An exposed strand edge poses a chemical problem: a binder must displace water from backbone groups and hydrophobic side chains without stranding nearby charges. The site studied here, on a DUF5678 domain-containing protein from Cyanophyceae, combined such a strand with neighbouring helices and loops. Nothing was measured; all structures and outcomes were computed predictions.

Target sequence: MSMSEISVEELAGILEKDNQWLADHYDDLIQKYPGKTVAIENGEVVAVGNDYGDVYRPFLKEKRLVMPLVVEVPHPDDRHDGVLLSFR

Starting nanobody sequence: QVQLVESGGGLVQPGGSLRLSCAASGITLSDYAVGWYRQAPGKQRELVARSGVLGTTKYADSVKGRFTISRDNDKSTVYLQMNSLKPEDTAVYYCNIKSVPINGLDADESWGQGTQVTVSS

Predicted structure:
């Protein structure tokens, strides 16, 4: 796959795969990077920082067709309260 | 200051097994993605196996089902279990570690010196 060409179907597949990986490893992320912001790409953590802008900004300087998935990792205390108590 | 020392290579018959080890010093291995690459004479270095900081593994198609990457963060050691070896697996195998960039800092990447694996009848 050339980095200059990517289809809508390929982009959707990448996003779905990254979201599934995040769901599968969410607790691991909380244990390792509590309260941090992380960038995820192809089943790997590729950057860590204190906020979204610091993590995302270096990738904007790269010539990329696909940006990594950037998420804020909750602190364990916040996650336990929010996740367990907020079933709808 | 990071040092990677590979061991466990050697000569083995087709169908045999070897276990490569890579001792890493001067780092906290749990902060690193780890991997094994190989290079046969006249060919480009290629990824064999990789394990991310959360343990997700990825393998070259040619070794899936035969090779297993693992690590022991407490012993700062990376392993490659190689089973069902074929002559096509003959190469120099290199250990690689790469940190995750933190707060915009550049990743640290280090390579071992390599260990020869020769598969020959």
């Amino acid at each position: 796959m050339s980095m200059s060409e990517i289809s809508v179907e390929e982009l959707a597949g990448i996003l779905e795969k990254d979201n599934q990986w995040l769901a599968d490893h969410y607790d691991d992320l909380i244990q390792k990077y509590p309260g941090k912001t992380v960038a995820i790409e192809n089943g790997e953590v590729v950057a860590v920082g204190n906020d979204y802008g610091d993590v995302y900004r270096p990738f904007l300087k790269e010539k990329r067709l696909v940006m990594p998935l950037v998420v804020e990792v909750p602190h364990p205390d916040d996650r336990h309260d929010g996740v367990l108590l907020s079933f709808r | 200051q990071v040092q990677l020392v590979e061991s466990g290579g050697g000569l083995v018959q087709p169908g045999g097994s070897l276990r490569l080890s890579c001792a890493a010093s001067g780092i906290t291995l749990s902060d690193y993605a780890v991997g094994w690459y190989r290079q046969a004479p006249g060919k480009q270095r290629e990824l064999v196996a990789r394990s991310g900081v959360l343990g997700t593994t990825k393998y070259a198609d040619s070794v899936k089902g035969r090779f297993t990457i693992s690590r022991d963060n407490d012993k700062s050691t990376v392993y490659l279990q190689m089973n069902s070896l074929k002559p096509e697996d003959t190469a120099v195998y290199y250990c690689n570690i790469k940190s995750v960039p933190i707060n915009g800092l550049d990743a640290d990447e280090s390579w071992g010196q390599g260990t020869q694996v020769t598969v020959s009848s």

Residues are numbered sequentially along each chain, not by an antibody scheme. Edits always refer to the binder.

## Trial 1: D31N/N103I

D31 in CDR1 formed a salt bridge with target K32, while N103 in CDR3 hydrogen-bonded to the backbone of target V48 and N50. The pair seemed to hurt predicted binding severely. No reliable pose emerged. Losing polar contacts in both loops may have been responsible, but neither edit was isolated.

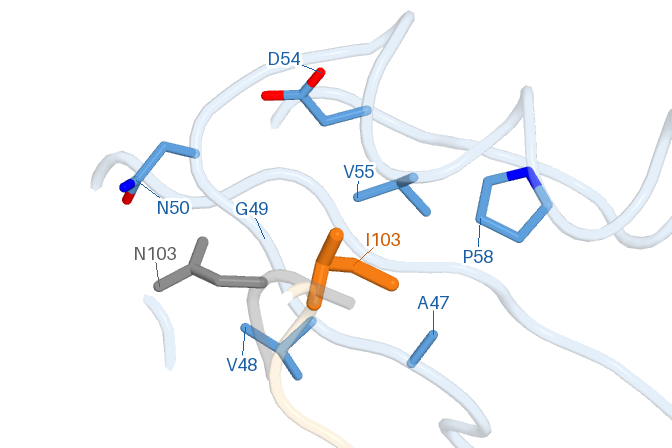
N103I near target V48, G49 and N50, with the old side chain gray, the new one orange and target residues blue. The close-ups each come from a single predicted structure, whose polar contacts are dashed; only those that persist from model to model count as bonds in the text.

## Trial 2: D31N/L54Y

The edit at D31, partner of target K32, returned alongside one at CDR2's L54, which lay against target W21, H25, D28, L29, K32 and V45. Against the starting baseline, these edits lowered predicted affinity. N31 only grazed target K32, and Y54 hydrogen-bonded to target D28. CDR2 gained backbone hydrogen bonds to target E44, but binder R50 lost its salt bridge there, suggesting an unhelpful rearrangement.

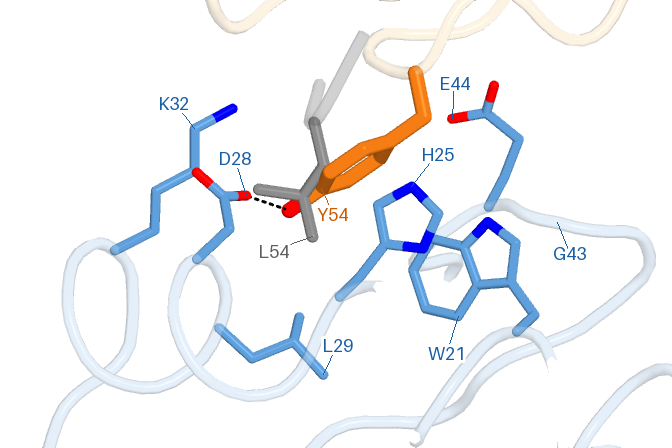
L54Y among target W21, H25, D28 and E44.

## Trial 3: N103D

N103, which bonded to the target backbone at V48 and N50, became acidic. The variant was predicted to bind about equally well and was not kept. D103 retained the backbone bond to target V48 and gained a salt bridge with target K36, perhaps merely offsetting the lost bond to target N50.

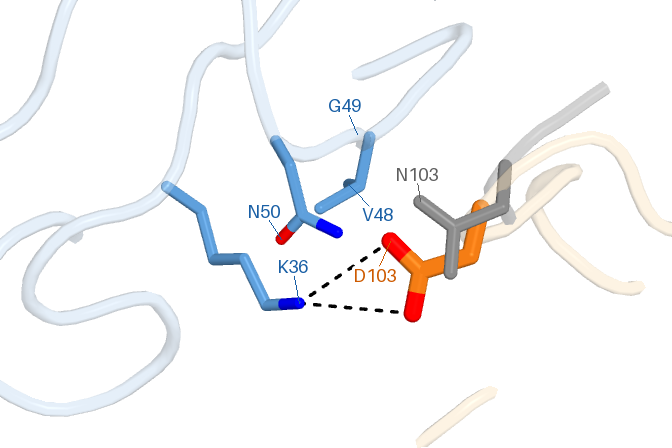
N103D near target K36, V48 and N50.

## Trial 4: V100K

V100 in CDR3 rested on target V45, V46 and A47. With lysine there, predicted binding went down sharply. The model found no dependable pose, plausibly because a long, charged side chain suited this hydrophobic stretch poorly.

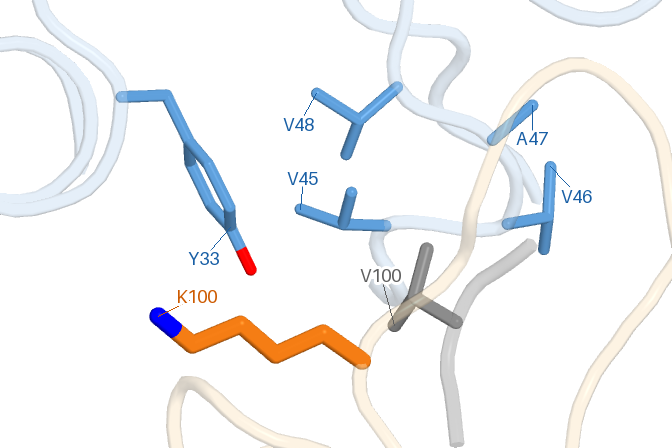
V100K beside target V45, V46 and A47.

## Trial 5: R50N/L54R

R50 in CDR2 paired with target E44, and L54 nestled between the target's helix and V45. What followed these edits was a large predicted impairment. No convincing complex formed. Shortening residue 50 or placing charge on a partly hydrophobic patch could each have contributed.

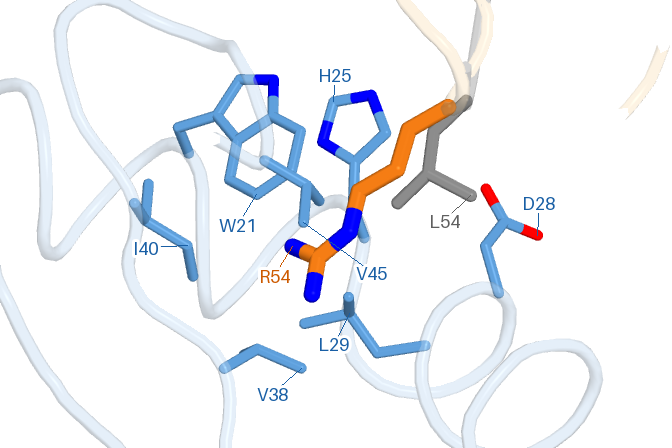
L54R, overlaid on the earlier design's pose, near target W21, L29 and V45.

## Trial 6: A33L

A33 in CDR1 only brushed target E44. Leucine there was predicted to be unfavorable. L33 did press against the glutamate, but covering a carboxylate with hydrocarbon probably cost hydration without supplying a polar partner.

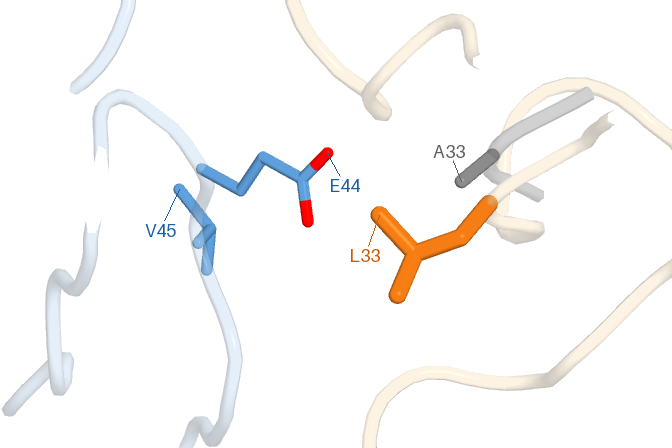
A33L beside target E44 and V45.

## Trial 7: D31N/R50L

D31 and R50 formed salt bridges with target K32 and E44, respectively. Replacing both seemed to hurt modelled binding badly. No trustworthy pose remained, possibly because both charge pairs vanished together.

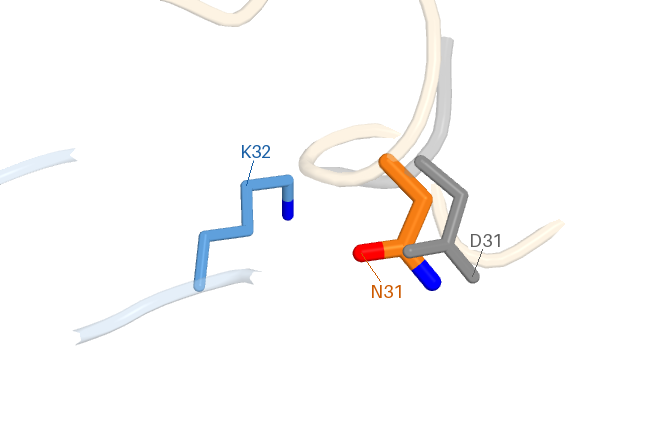
D31N, overlaid on the earlier design's pose, beside target K32.

## Trial 8: R50Y/P101L

R50 paired with target E44, and CDR3's P101 made a backbone hydrogen bond with target V48. Against the starting baseline, the edits raised predicted affinity, and both entered the best design so far. Y50 leaned on target E44, and L101 on target V48. Binder D31 and V53 picked up target Y33, although binder N103 lost its backbone bond to target V48. Added hydrophobic contact may have outweighed the lost polar bonds.

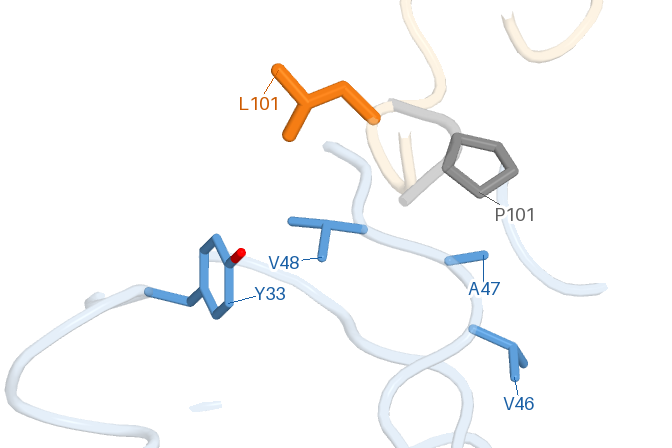
P101L near target V46, A47 and V48.

## Trial 9: Y50K/V53W

Y50 lay against target E44, while V53 in CDR2 touched target Y33 and V45 and bonded through its backbone to target K32. The variant was predicted to bind far worse. Its pose was unresolved. Tryptophan may have overfilled the valine's space, though lysine's share of the loss was unknown.

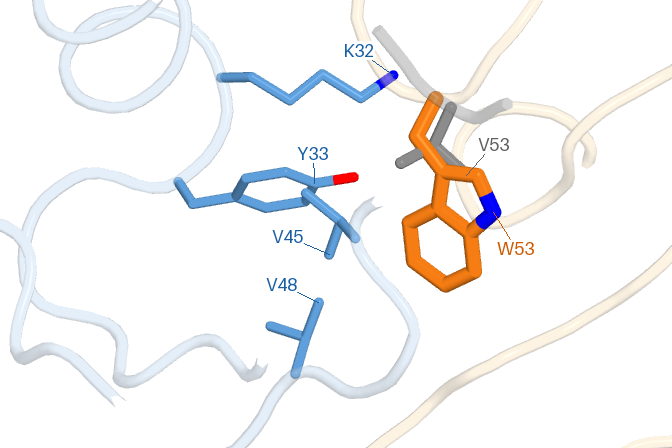
V53W among target K32, Y33 and V45.

## Trial 10: A33N/N103D

Neither A33 nor N103 now held a steady target contact. With both edits applied, predicted binding went up, and the pair was carried forward. N33 hydrogen-bonded to the backbone of target V45, binder K58 gained a salt bridge with target E44, and D103 found no lasting partner. Satisfying the strand edge was a plausible explanation, although A33N was not tested alone.

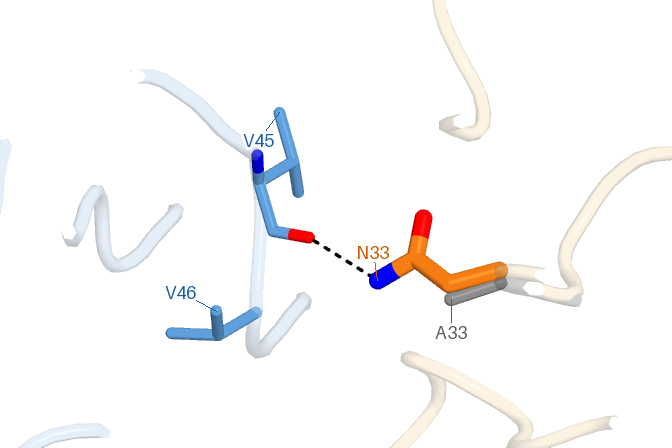
A33N beside target V45 and V46.

## Trial 11: S30T

S30 in CDR1 bonded through its backbone to target K32. Threonine had no net predicted effect, so serine stayed. The bond persisted, as expected for a main-chain contact, and binder D31's new packing on target Y33 apparently added little.

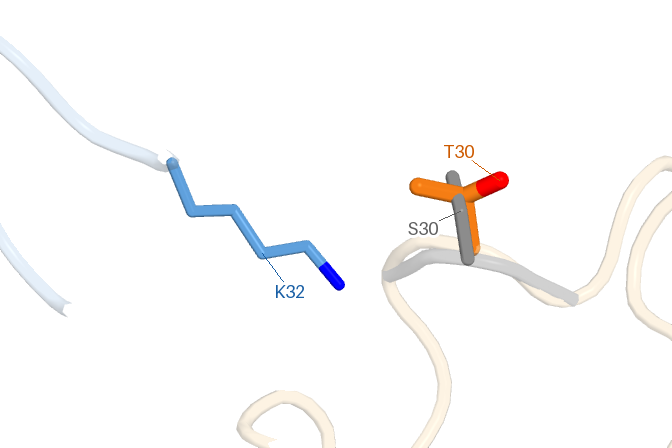
S30T beside target K32.

## Trial 12: V100G

V100 now covered target V46, A47 and V48 and shared a backbone hydrogen bond with the last. Glycine was predicted to be strongly unfavorable. The complex could not be placed reliably. Removing the side chain probably sacrificed hydrophobic packing and loosened the backbone facing the strand.

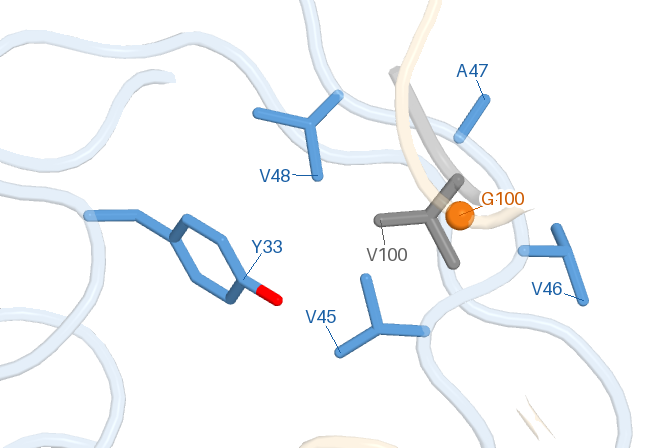
V100G beside target V46, A47 and V48.

## Trial 13: K58I

K58 in CDR2 formed a salt bridge with target E44 and hydrogen-bonded to the backbone of target N42. Isoleucine seemed to hurt predicted binding. I58 scarcely reached target E44, presumably lacking both the length and the charged tip for those interactions.

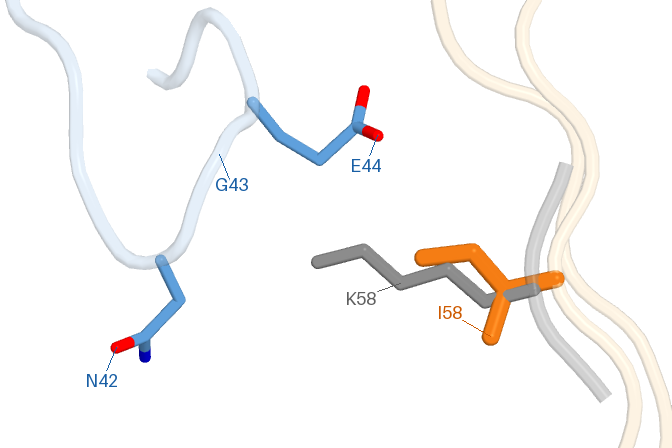
K58I near target N42, G43 and E44.

## Trial 14: N33A/L101P

N33 bonded to the backbone of target V45, and L101 packed against target V48. Relative to the best design so far, reverting both greatly lowered predicted affinity. A33 made no steady contact, while P101 recovered its backbone bond to target V48. Salt bridges to target K32 and K36 appeared, but binder D31 and V53 lost contact with target Y33. The charge pairs apparently could not replace the lost fit.

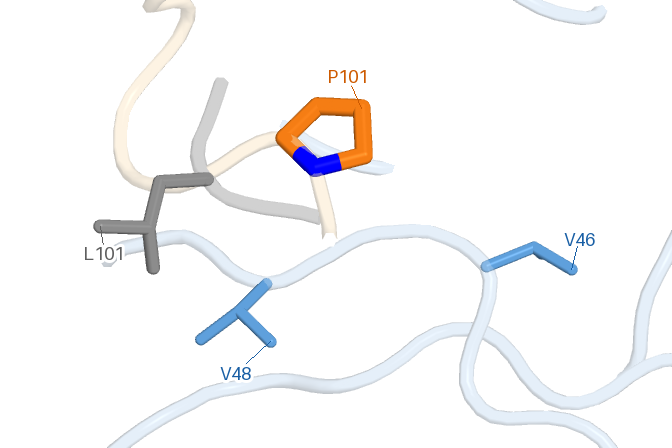
L101P near target V46 and V48.

## Trial 15: G52I

G52 in CDR2 made only glancing contact with target E44. The isoleucine variant was predicted to bind much worse. I52 packed against that glutamate, and binder N33 and Y50 hydrogen-bonded to it, but binder V53, L54 and T56 each lost contacts. The added bulk probably pushed the loop out of position.

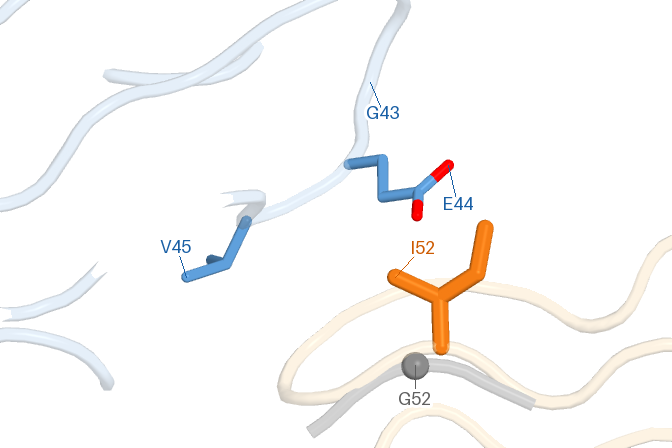
G52I beside target G43, E44 and V45.

## Trial 16: Y50R

Y50 rested against target E44. With arginine restored, predicted binding went up, and this became the best design so far. R50 kept the packing and regained the salt bridge, while binder T56 traded its bond to target E44 for contact with target H25. Charge complementarity likely helped, which hinted that the gain in trial 8 had come from P101L.

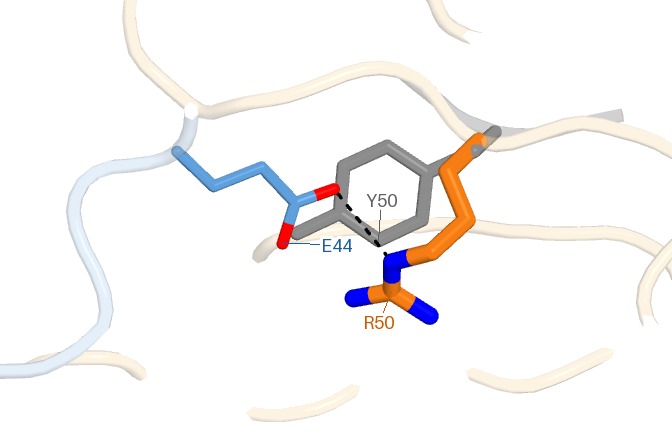
Y50R beside target E44.

## Trial 17: L54V

L54 touched target W21, D28, L29, K32 and V45. Valine had essentially no predicted effect and was not adopted. V54 retained only target W21, and binder I102 lost its packing on target V48. The contacts did not explain why so much could be lost at so little cost.

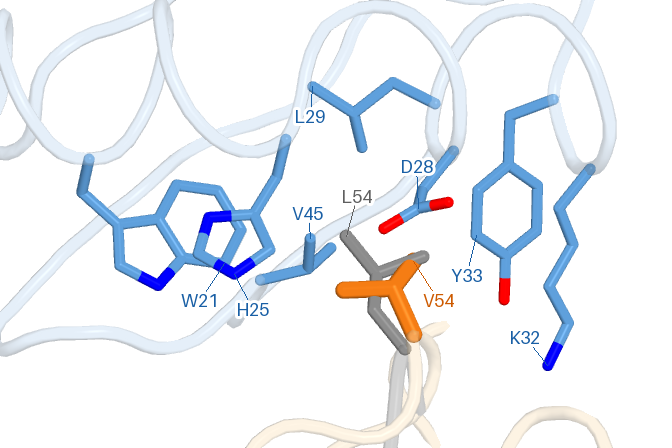
L54V near target W21, L29, K32 and V45.

## The resulting design

The best design overall came from trial 16 and carried A33N/P101L/N103D, with R50 restored. It had a confidently modelled interface and was predicted to bind far better than the starting nanobody.

Final sequence: QVQLVESGGGLVQPGGSLRLSCAASGITLSDYNVGWYRQAPGKQRELVARSGVLGTTKYADSVKGRFTISRDNDKSTVYLQMNSLKPEDTAVYYCNIKSVLIDGLDADESWGQGTQVTVSS

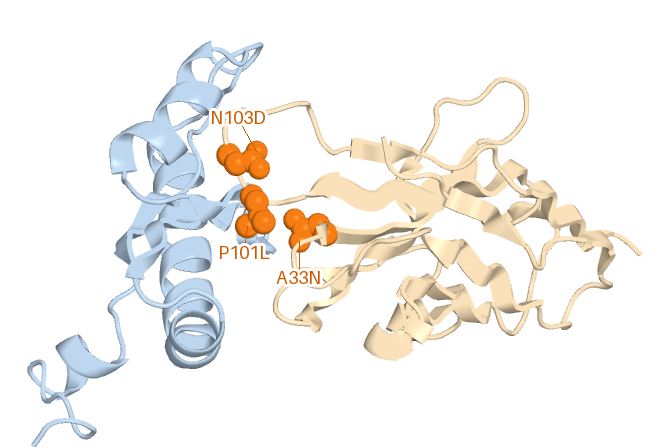
The final complex, with the target pale blue, the binder pale orange and side chains that differ from the start as orange spheres.

## What this target wants

The predictions favored hydrophobic CDR3 side chains along target V46 to V48: valine at binder position 100, probably leucine at 101, and the untested I102, with backbone hydrogen bonds to target V48. Around target E44, they favored long, positive side chains, R50 and K58. A small polar residue at binder 33 appeared to suit the backbone of target V45. Compact G52 and probably V53 let CDR2 sit close, while binder S30 and D31 engaged target K32 and Y33.

Binder positions 30, 54 and 103 tolerated conservative changes. The predictions argued against lysine or glycine at 100, hydrocarbon replacements at 33 or 58, and bulk at 52. Large residues at 53 and 54 were suspect too, though tested only alongside other edits. Extra contacts alone did not ensure better predicted binding.